How can a nanobody grip a surface where oily side chains lie among charged and polar ones? That is the problem at this site on an EVE domain-containing protein. Its helices and loops present isoleucine, phenylalanine and proline alongside lysine, arginine and glutamate, so a binder has to cover nonpolar surface while leaving each charge with water or a partner.

Target sequence: MPYFLFKTEPDVYSFDNFLHDQETIWDNVTNPQAVKFLREMPKGTKWIFYHTGDERRAVGTGTVLSVDPTDPKVPIVKVKVGKPLKTPKTLAEIKANPIFAQSPLVIIGRLSVVPLTEDQWDWFLILQLQIEDRRS

Starting nanobody: DVQLVESGGGLVQAGGSLRLSCAASGFTEEVALSYWGRQAPGKGREWVSDIEAASGSTYYASSVKGRFTISRDNAKNTLYLQMNNLKPEDTALYYCVKFLPSSLTLDLVWGQGTQVTVSS

The predicted pose of the binder on its target:
Amino acid sequence: MPYFLFKTEPDVYSFDNFLHDQETIWDNVTNPQAVKFLREMPKGTKWIFYHTGDERRAVGTGTVLSVDPTDPKVPIVKVKVGKPLKTPKTLAEIKANPIFAQSPLVIIGRLSVVPLTEDQWDWFLILQLQIEDRRS
Amino acid sequence: DVQLVESGGGLVQAGGSLRLSCAASGFTEEVALSYWGRQAPGKGREWVSDIEAASGSTYYASSVKGRFTISRDNAKNTLYLQMNNLKPEDTALYYCVKFLPSSLTLDLVWGQGTQVTVSS
Repeated sequence: MPYFLFKTEPDVYSFDNFLHDQETIWDNVTNPQAVKFLREMPKGTKWIFYHTGDERRAVGTGTVLSVDPTDPKVPIVKVKVGKPLKTPKTLAEIKANPIFAQSPLVIIGRLSVVPLTEDQWDWFLILQLQIEDRRS
Repeated sequence: DVQLVESGGGLVQAGGSLRLSCAASGFTEEVALSYWGRQAPGKGREWVSDIEAASGSTYYASSVKGRFTISRDNAKNTLYLQMNNLKPEDTALYYCVKFLPSSLTLDLVWGQGTQVTVSS
């Protein structure tokens, strides 16, 4: 089963908007490689919801409900909201983790549909950085 | 089998120019994207510029826009980065990456890099 990360500007469509809507069409994707990934995704594909702009962090999950690839340049991709991440993961944290060193996620910022390995997916879903937190 | 080899780096005074090349060999299918990155000593990798294979669209980091130009020669399988008005902060190892699409994945092929040192 493939895993992905989808990027959006939170001022355009936030995870809170997605929670409110429950289901939506994932549109406004223009990069040809990102469109190709969307067109080819199987039903049930799980993905990370990532806020760009000033936030630059992963905040939640989603699932692909269906893909209509009739127009290959503009596939109709229905998605359903998953869960908020217990601990959102920032781009700085992602870049610091060596499992992402060769990922398109840290290499190219404008690719808005990014494949993830299983190890990268697991890292988003667990509390890997839960070390004793000392606050002065 | 597939290989990327960068060249054209060196020592240059501030305000000078260099042209970097990235020669590709062993590729049997079109790449999705060709990319220049850089890494300064003790710092993380930084995107510099890329070109999309299908559209030919070019993109630049704000720190280099107007000074650097990415181009390609498809007949020679070579990617270029023309760097003008170089600054000491441009000092870095410059490397190319090509993005190979596969079924639902995107494989990266990396060059070894070429050093650019800009003296003040």

Everything said here about binding, from the structures to the outcomes, is computed rather than measured. Residues are numbered sequentially along each chain, without an antibody numbering scheme. Each mutant is made from the template, the best nanobody so far, and compared with it.

What does P101Y do? The nanobody's P101, in its CDR3 loop, only grazes target Q33.

Prediction: Predicted binding is improved, and Y101 enters the template. The tyrosine lies against target Q33, K36 and F37, although binder L104 loses target P42 and binder L106 loses target Q33. The large ring probably covers helical surface that proline cannot reach.

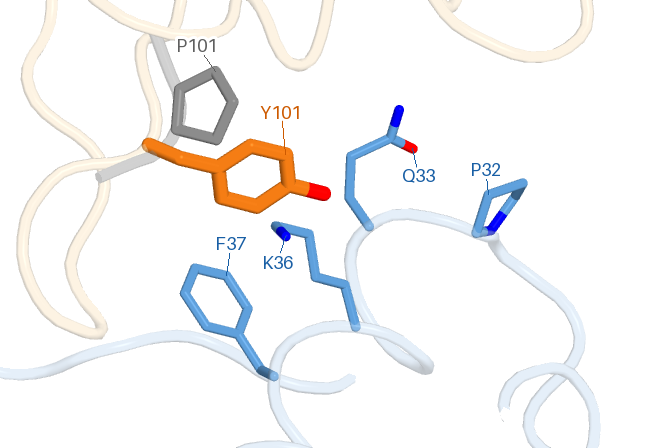
P101Y beside target P32, Q33, K36 and F37, with the old side chain gray, the new one orange and target residues blue. In every panel, a dashed line is a polar contact in that particular model; the discussion ignores those that don't recur across predictions.

In CDR1, L33 rests against target I108. How does L33R fare?

Prediction: It scores far below the template, and the complex cannot be modelled with confidence. A likely reason is that arginine brings a positive charge to a nonpolar contact, close to the positive target R110.

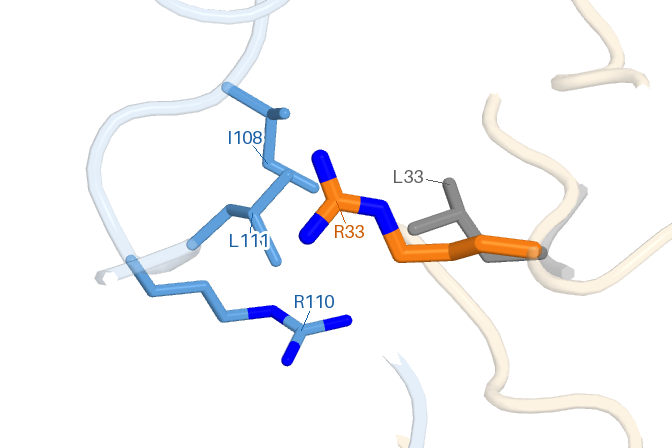
L33R superimposed on the template's pose, with target I108, R110 and L111.

D50 in CDR2 forms a salt bridge with target R110, while L104 in CDR3 touches target P2, F4 and E40. What follows from D50F with L104H?

Prediction: Predicted binding is greatly reduced, with no reliable placement of the nanobody. Removing a charge pair and making a leucine contact more polar could each be costly, but this mutant cannot separate them.

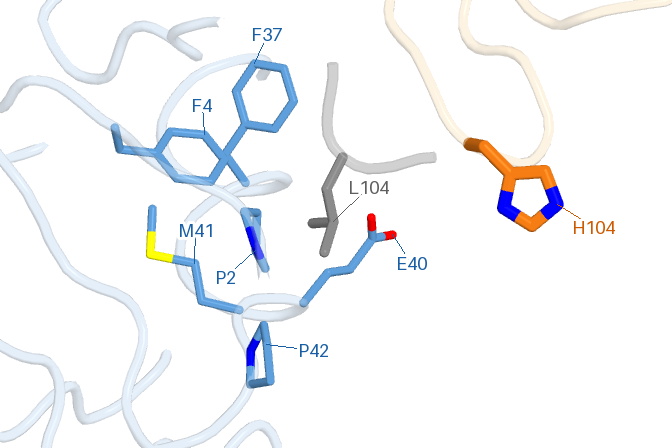
L104H overlaid on the template's pose, near target P2, F4, E40 and P42.

E52 in CDR2 hydrogen-bonds to target N31, touches target P32, Q33 and R110, and forms a salt bridge with that arginine. D107 in CDR3 has no lasting target contact. What is the effect of E52D plus D107R?

Prediction: The mutant is a better predicted binder, and both mutations are kept. The shorter D52 retains only target P32, and R107 finds no consistent partner. These contacts do not explain the gain, and neither mutation can be credited alone.

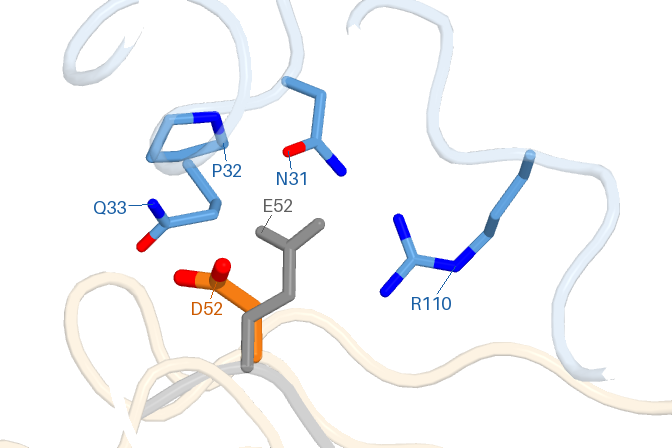
E52D with target N31, P32, Q33 and R110.

In this template, binder Y101 lies against target K36 and F37 and hydrogen-bonds to target E40. How does Y101R compare?

Prediction: Predicted affinity is much lower, so tyrosine stays. Arginine still touches target K36 and F37 and forms a salt bridge with target E40, but its charge sits close to that of the lysine. Repulsion and the loss of the aromatic ring plausibly outweigh the new charge pair.

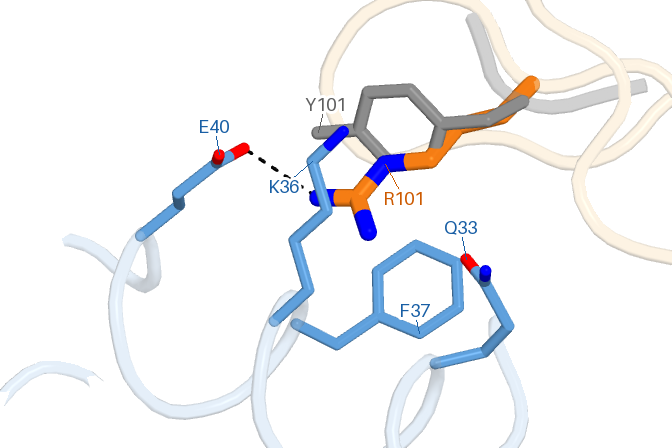
Y101R beside target Q33, K36, F37 and E40.

F99 in CDR3 covers target P104, I107 and I108, and binder Y101 meets target K36, F37 and E40. What happens with F99W and Y101I together?

Prediction: The pair is predicted to be very harmful, and no dependable complex emerges. Tryptophan may crowd its patch, while isoleucine lacks tyrosine's reach and hydroxyl. Either could be responsible.

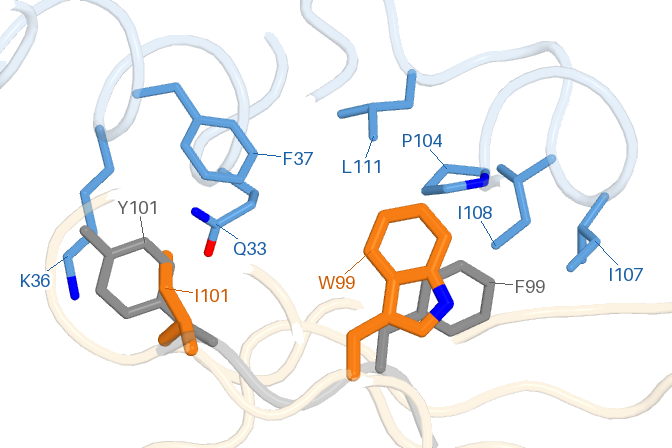
F99W and Y101I with target K36, F37, P104, I107 and I108.

Y35 in CDR1 touches target I107 and I108 and hydrogen-bonds to the backbone of the former. Does Y35W change the ranking?

Prediction: It scores far below the template. Tryptophan touches target I107 but loses the hydrogen bond and target I108. Binder A32, D52 and Y101 gain contacts with target Q33, while binder F99 loses target P104, binder L108 loses target I107, and binder Y101 loses its bond to target E40. The bulkier ring seems to shift the interface.

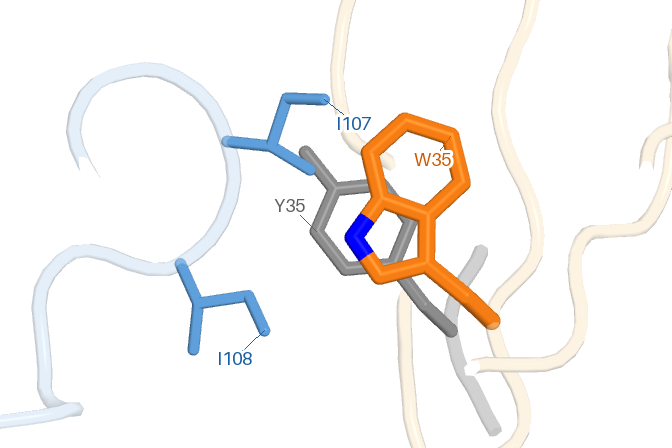
Y35W next to target I107 and I108.

L108 in CDR3 sits against target P104 and I107. What comes of L108Y?

Prediction: This is a much poorer predicted binder, whose position on the target is uncertain. The space may suit leucine's compact, branched shape better than a longer ring with a polar tip.

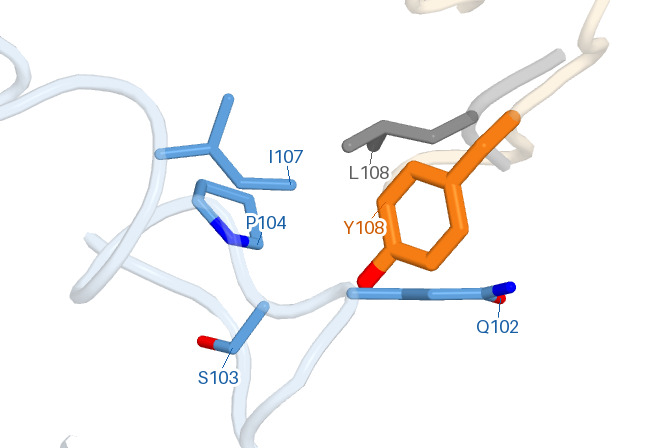
L108Y with target Q102, S103, P104 and I107.

Binder L33 still contacts target I108. Where does L33Y rank?

Prediction: Predicted binding is essentially unchanged, and the template keeps leucine. Tyrosine retains target I108, reaches target Q33 and hydrogen-bonds to target N31. However, binder Y35 loses its backbone bond to target I107 and its contact with target I108, so gains and losses may cancel.

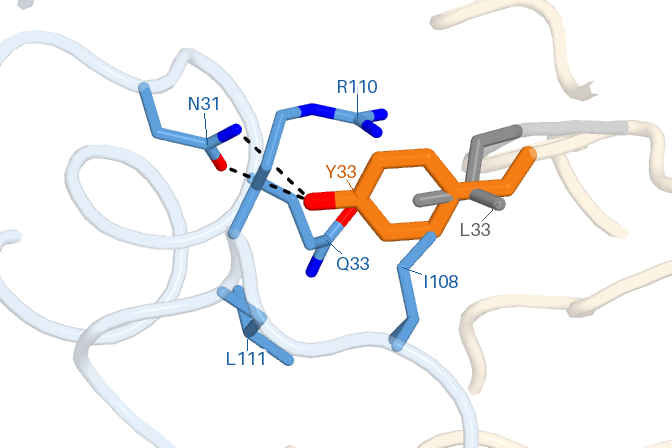
L33Y among target N31, Q33, I108, R110 and L111.

E30 in CDR1 forms a salt bridge with target K36, and binder D52 touches target P32. What if E30V is combined with D52R?

Prediction: Predicted affinity is far lower, and no trustworthy binding geometry is found. Valine cannot pair with the lysine, and the new arginine would lie near target R110. Both plausibly spoil the charge match, though their shares are unknown.

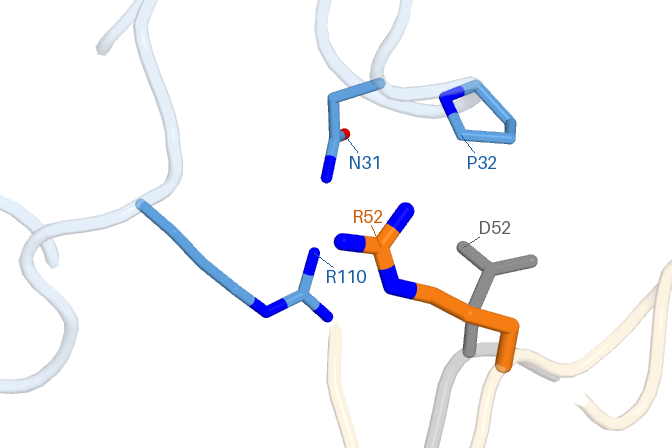
D52R placed on the template's pose, with target N31, P32 and R110.

Binder L104 meets target P2, F4 and E40. How does L104W perform?

Prediction: The mutation is predicted to be strongly harmful. Tryptophan keeps target P2 and E40 but trades target F4 for P42. Binder Y35 loses target I108 and binder Y101 its bond to target E40, while binder A32, D52 and Y101 pick up target Q33. As with Y35W, extra bulk appears to displace contacts elsewhere.

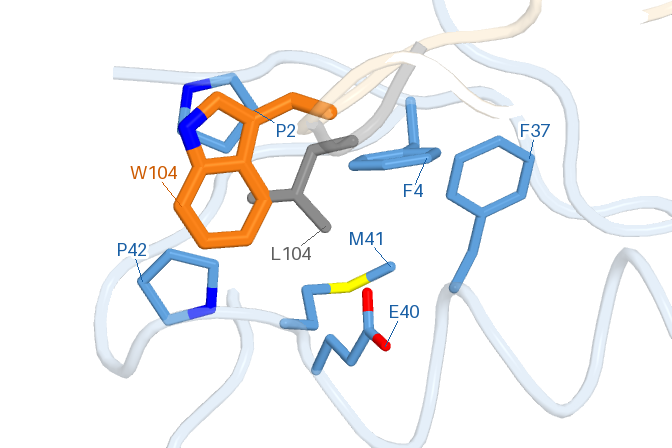
L104W near target P2, F4, E40, M41 and P42.

Suppose L104W is paired with L106W, replacing both the leucine on target P2, F4 and E40 and its CDR3 neighbor on target F37, P104 and P115. What results?

Prediction: Modelled binding is sharply reduced, and the arrangement of the chains is unresolved. The tryptophans may be too large, but since L104W alone already ranks poorly, little can be concluded about L106W.

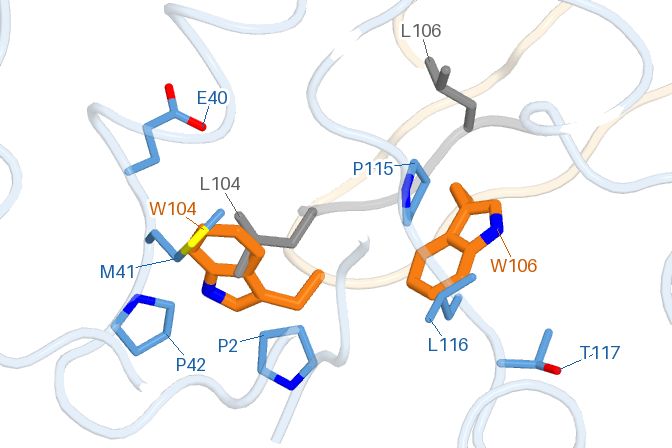
L104W and L106W with target P2, E40, P42 and P115.

Binder L33 touches target I108, and binder Y35 touches target I107 and I108 while bonding to the I107 backbone. What do L33I and Y35D do together?

Prediction: The mutant scores far below the template and yields no convincing complex. Aspartate is the likelier cause, since it replaces a ring with a short, charged group beside isoleucines, but neither mutation is tested alone.

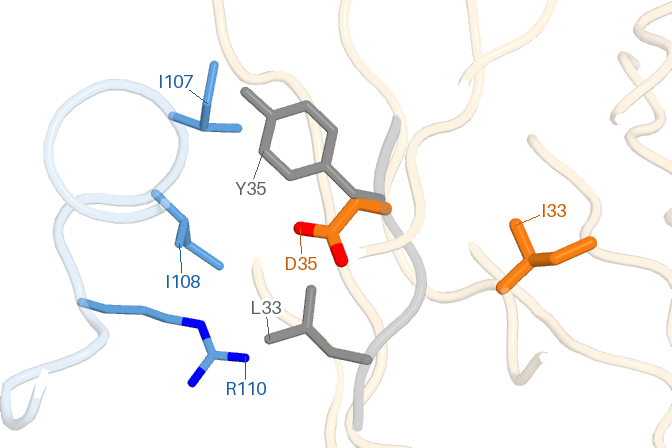
Y35D and L33I superimposed on the template's pose, with target I107, I108 and R110.

A54 in CDR2 makes no persistent contact with the target. What is expected of A54D?

Prediction: It is predicted to be harmless, ranking about level with the template, which stays as it is. Aspartate also lacks a regular partner, so its charge probably remains in water.

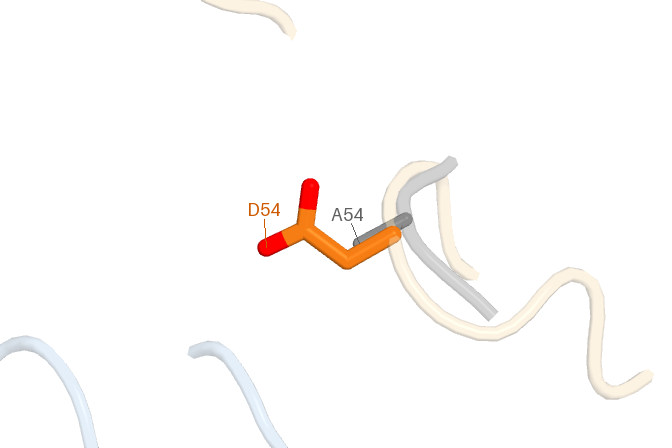
A54D, with no target residue near enough to be drawn.

What about L33F, replacing the CDR1 leucine that leans on target I108?

Prediction: Predicted affinity is higher, and F33 joins the template. The ring contacts target N31, Q33, I108, R110 and L111, and binder D52 gains a hydrogen bond to target N31. Phenylalanine seems to fill this space more fully than leucine. It also leaves the contacts of binder Y35 intact, perhaps because it has no hydroxyl to accommodate, as tyrosine does.

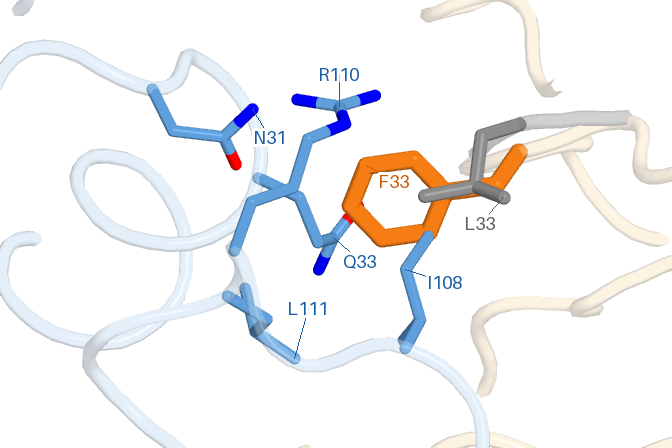
L33F among target N31, Q33, I108, R110 and L111.

Binder D52 now bonds to target N31 and touches target P32, while binder F99 covers target P104, I107 and I108. How do D52E and F99L fare together?

Prediction: Predicted binding is reduced. Glutamate keeps the bond to target N31 and exchanges target P32 for contact and a salt bridge with target R110. L99 misses target I107. Binder F33 loses target N31 and R110, and binder Y35 its backbone bond, although binder L108 gains target Q102. Poorer packing may outweigh the salt bridge, with either mutation contributing.

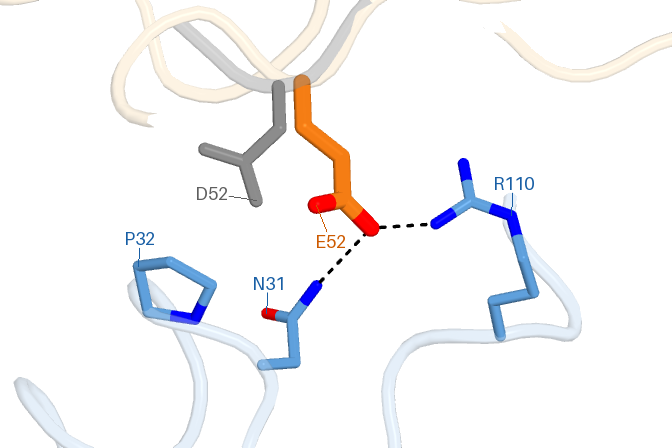
D52E beside target N31, P32 and R110.

A32 in CDR1 touches target Q33, and binder Y35 lies on target I107 and I108 with its backbone hydrogen bond. What is the outcome of A32L with Y35F?

Prediction: The result is a far poorer predicted binder. L32 touches target Q33 and F37 and makes a backbone hydrogen bond to that glutamine, while F35 keeps only its packing against target I107. Binder Y101 and L108 gain packing with target E40 and Q102, respectively, but binder F33 loses target N31 and binder L106 loses target Q33 and F37. The missing hydroxyl, crowding by leucine, or both could explain the drop.

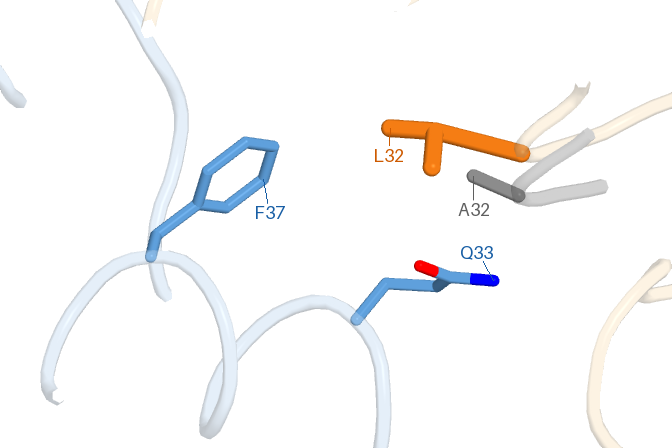
A32L with target Q33 and F37.

The best design of the series carries L33F, E52D, P101Y and D107R, and its predicted binding is far better than that of the starting nanobody.

Final sequence: DVQLVESGGGLVQAGGSLRLSCAASGFTEEVAFSYWGRQAPGKGREWVSDIDAASGSTYYASSVKGRFTISRDNAKNTLYLQMNNLKPEDTALYYCVKFLYSSLTLRLVWGQGTQVTVSS

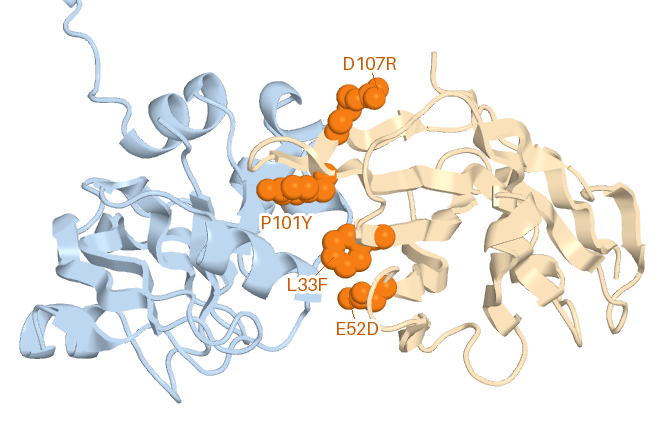
The whole final complex, with the target pale blue, the nanobody pale orange and side chains that differ from the start as orange spheres.

The predictions favor a closely fitted nonpolar cover for target P104, I107 and I108, supplied by binder F33, Y35, F99 and L108. Phenylalanine ranks best of the residues tried at binder position 33, and tyrosine at 35, where it combines packing with a bond to the target backbone. Binder position 101 favors tyrosine, an uncharged ring that lies on target K36 and F37 and bonds to target E40. Leucines at binder positions 104 and 106 extend the cover toward target F4 and P115.

Around this core, the favored design pairs acidic E30 and D50 with target K36 and R110, and places the short D52 by target N31, though these positions are changed only in double mutants. Binder Y59 and W110 also touch the target but are never varied, and binder position 54 tolerates aspartate. The predictions argue against charge at binder position 33, arginine beside target K36, tryptophan at binder positions 35 and 104, and tyrosine at 108. An added salt bridge or a larger side chain is no assurance of better predicted binding, because each has to fit with the contacts around it.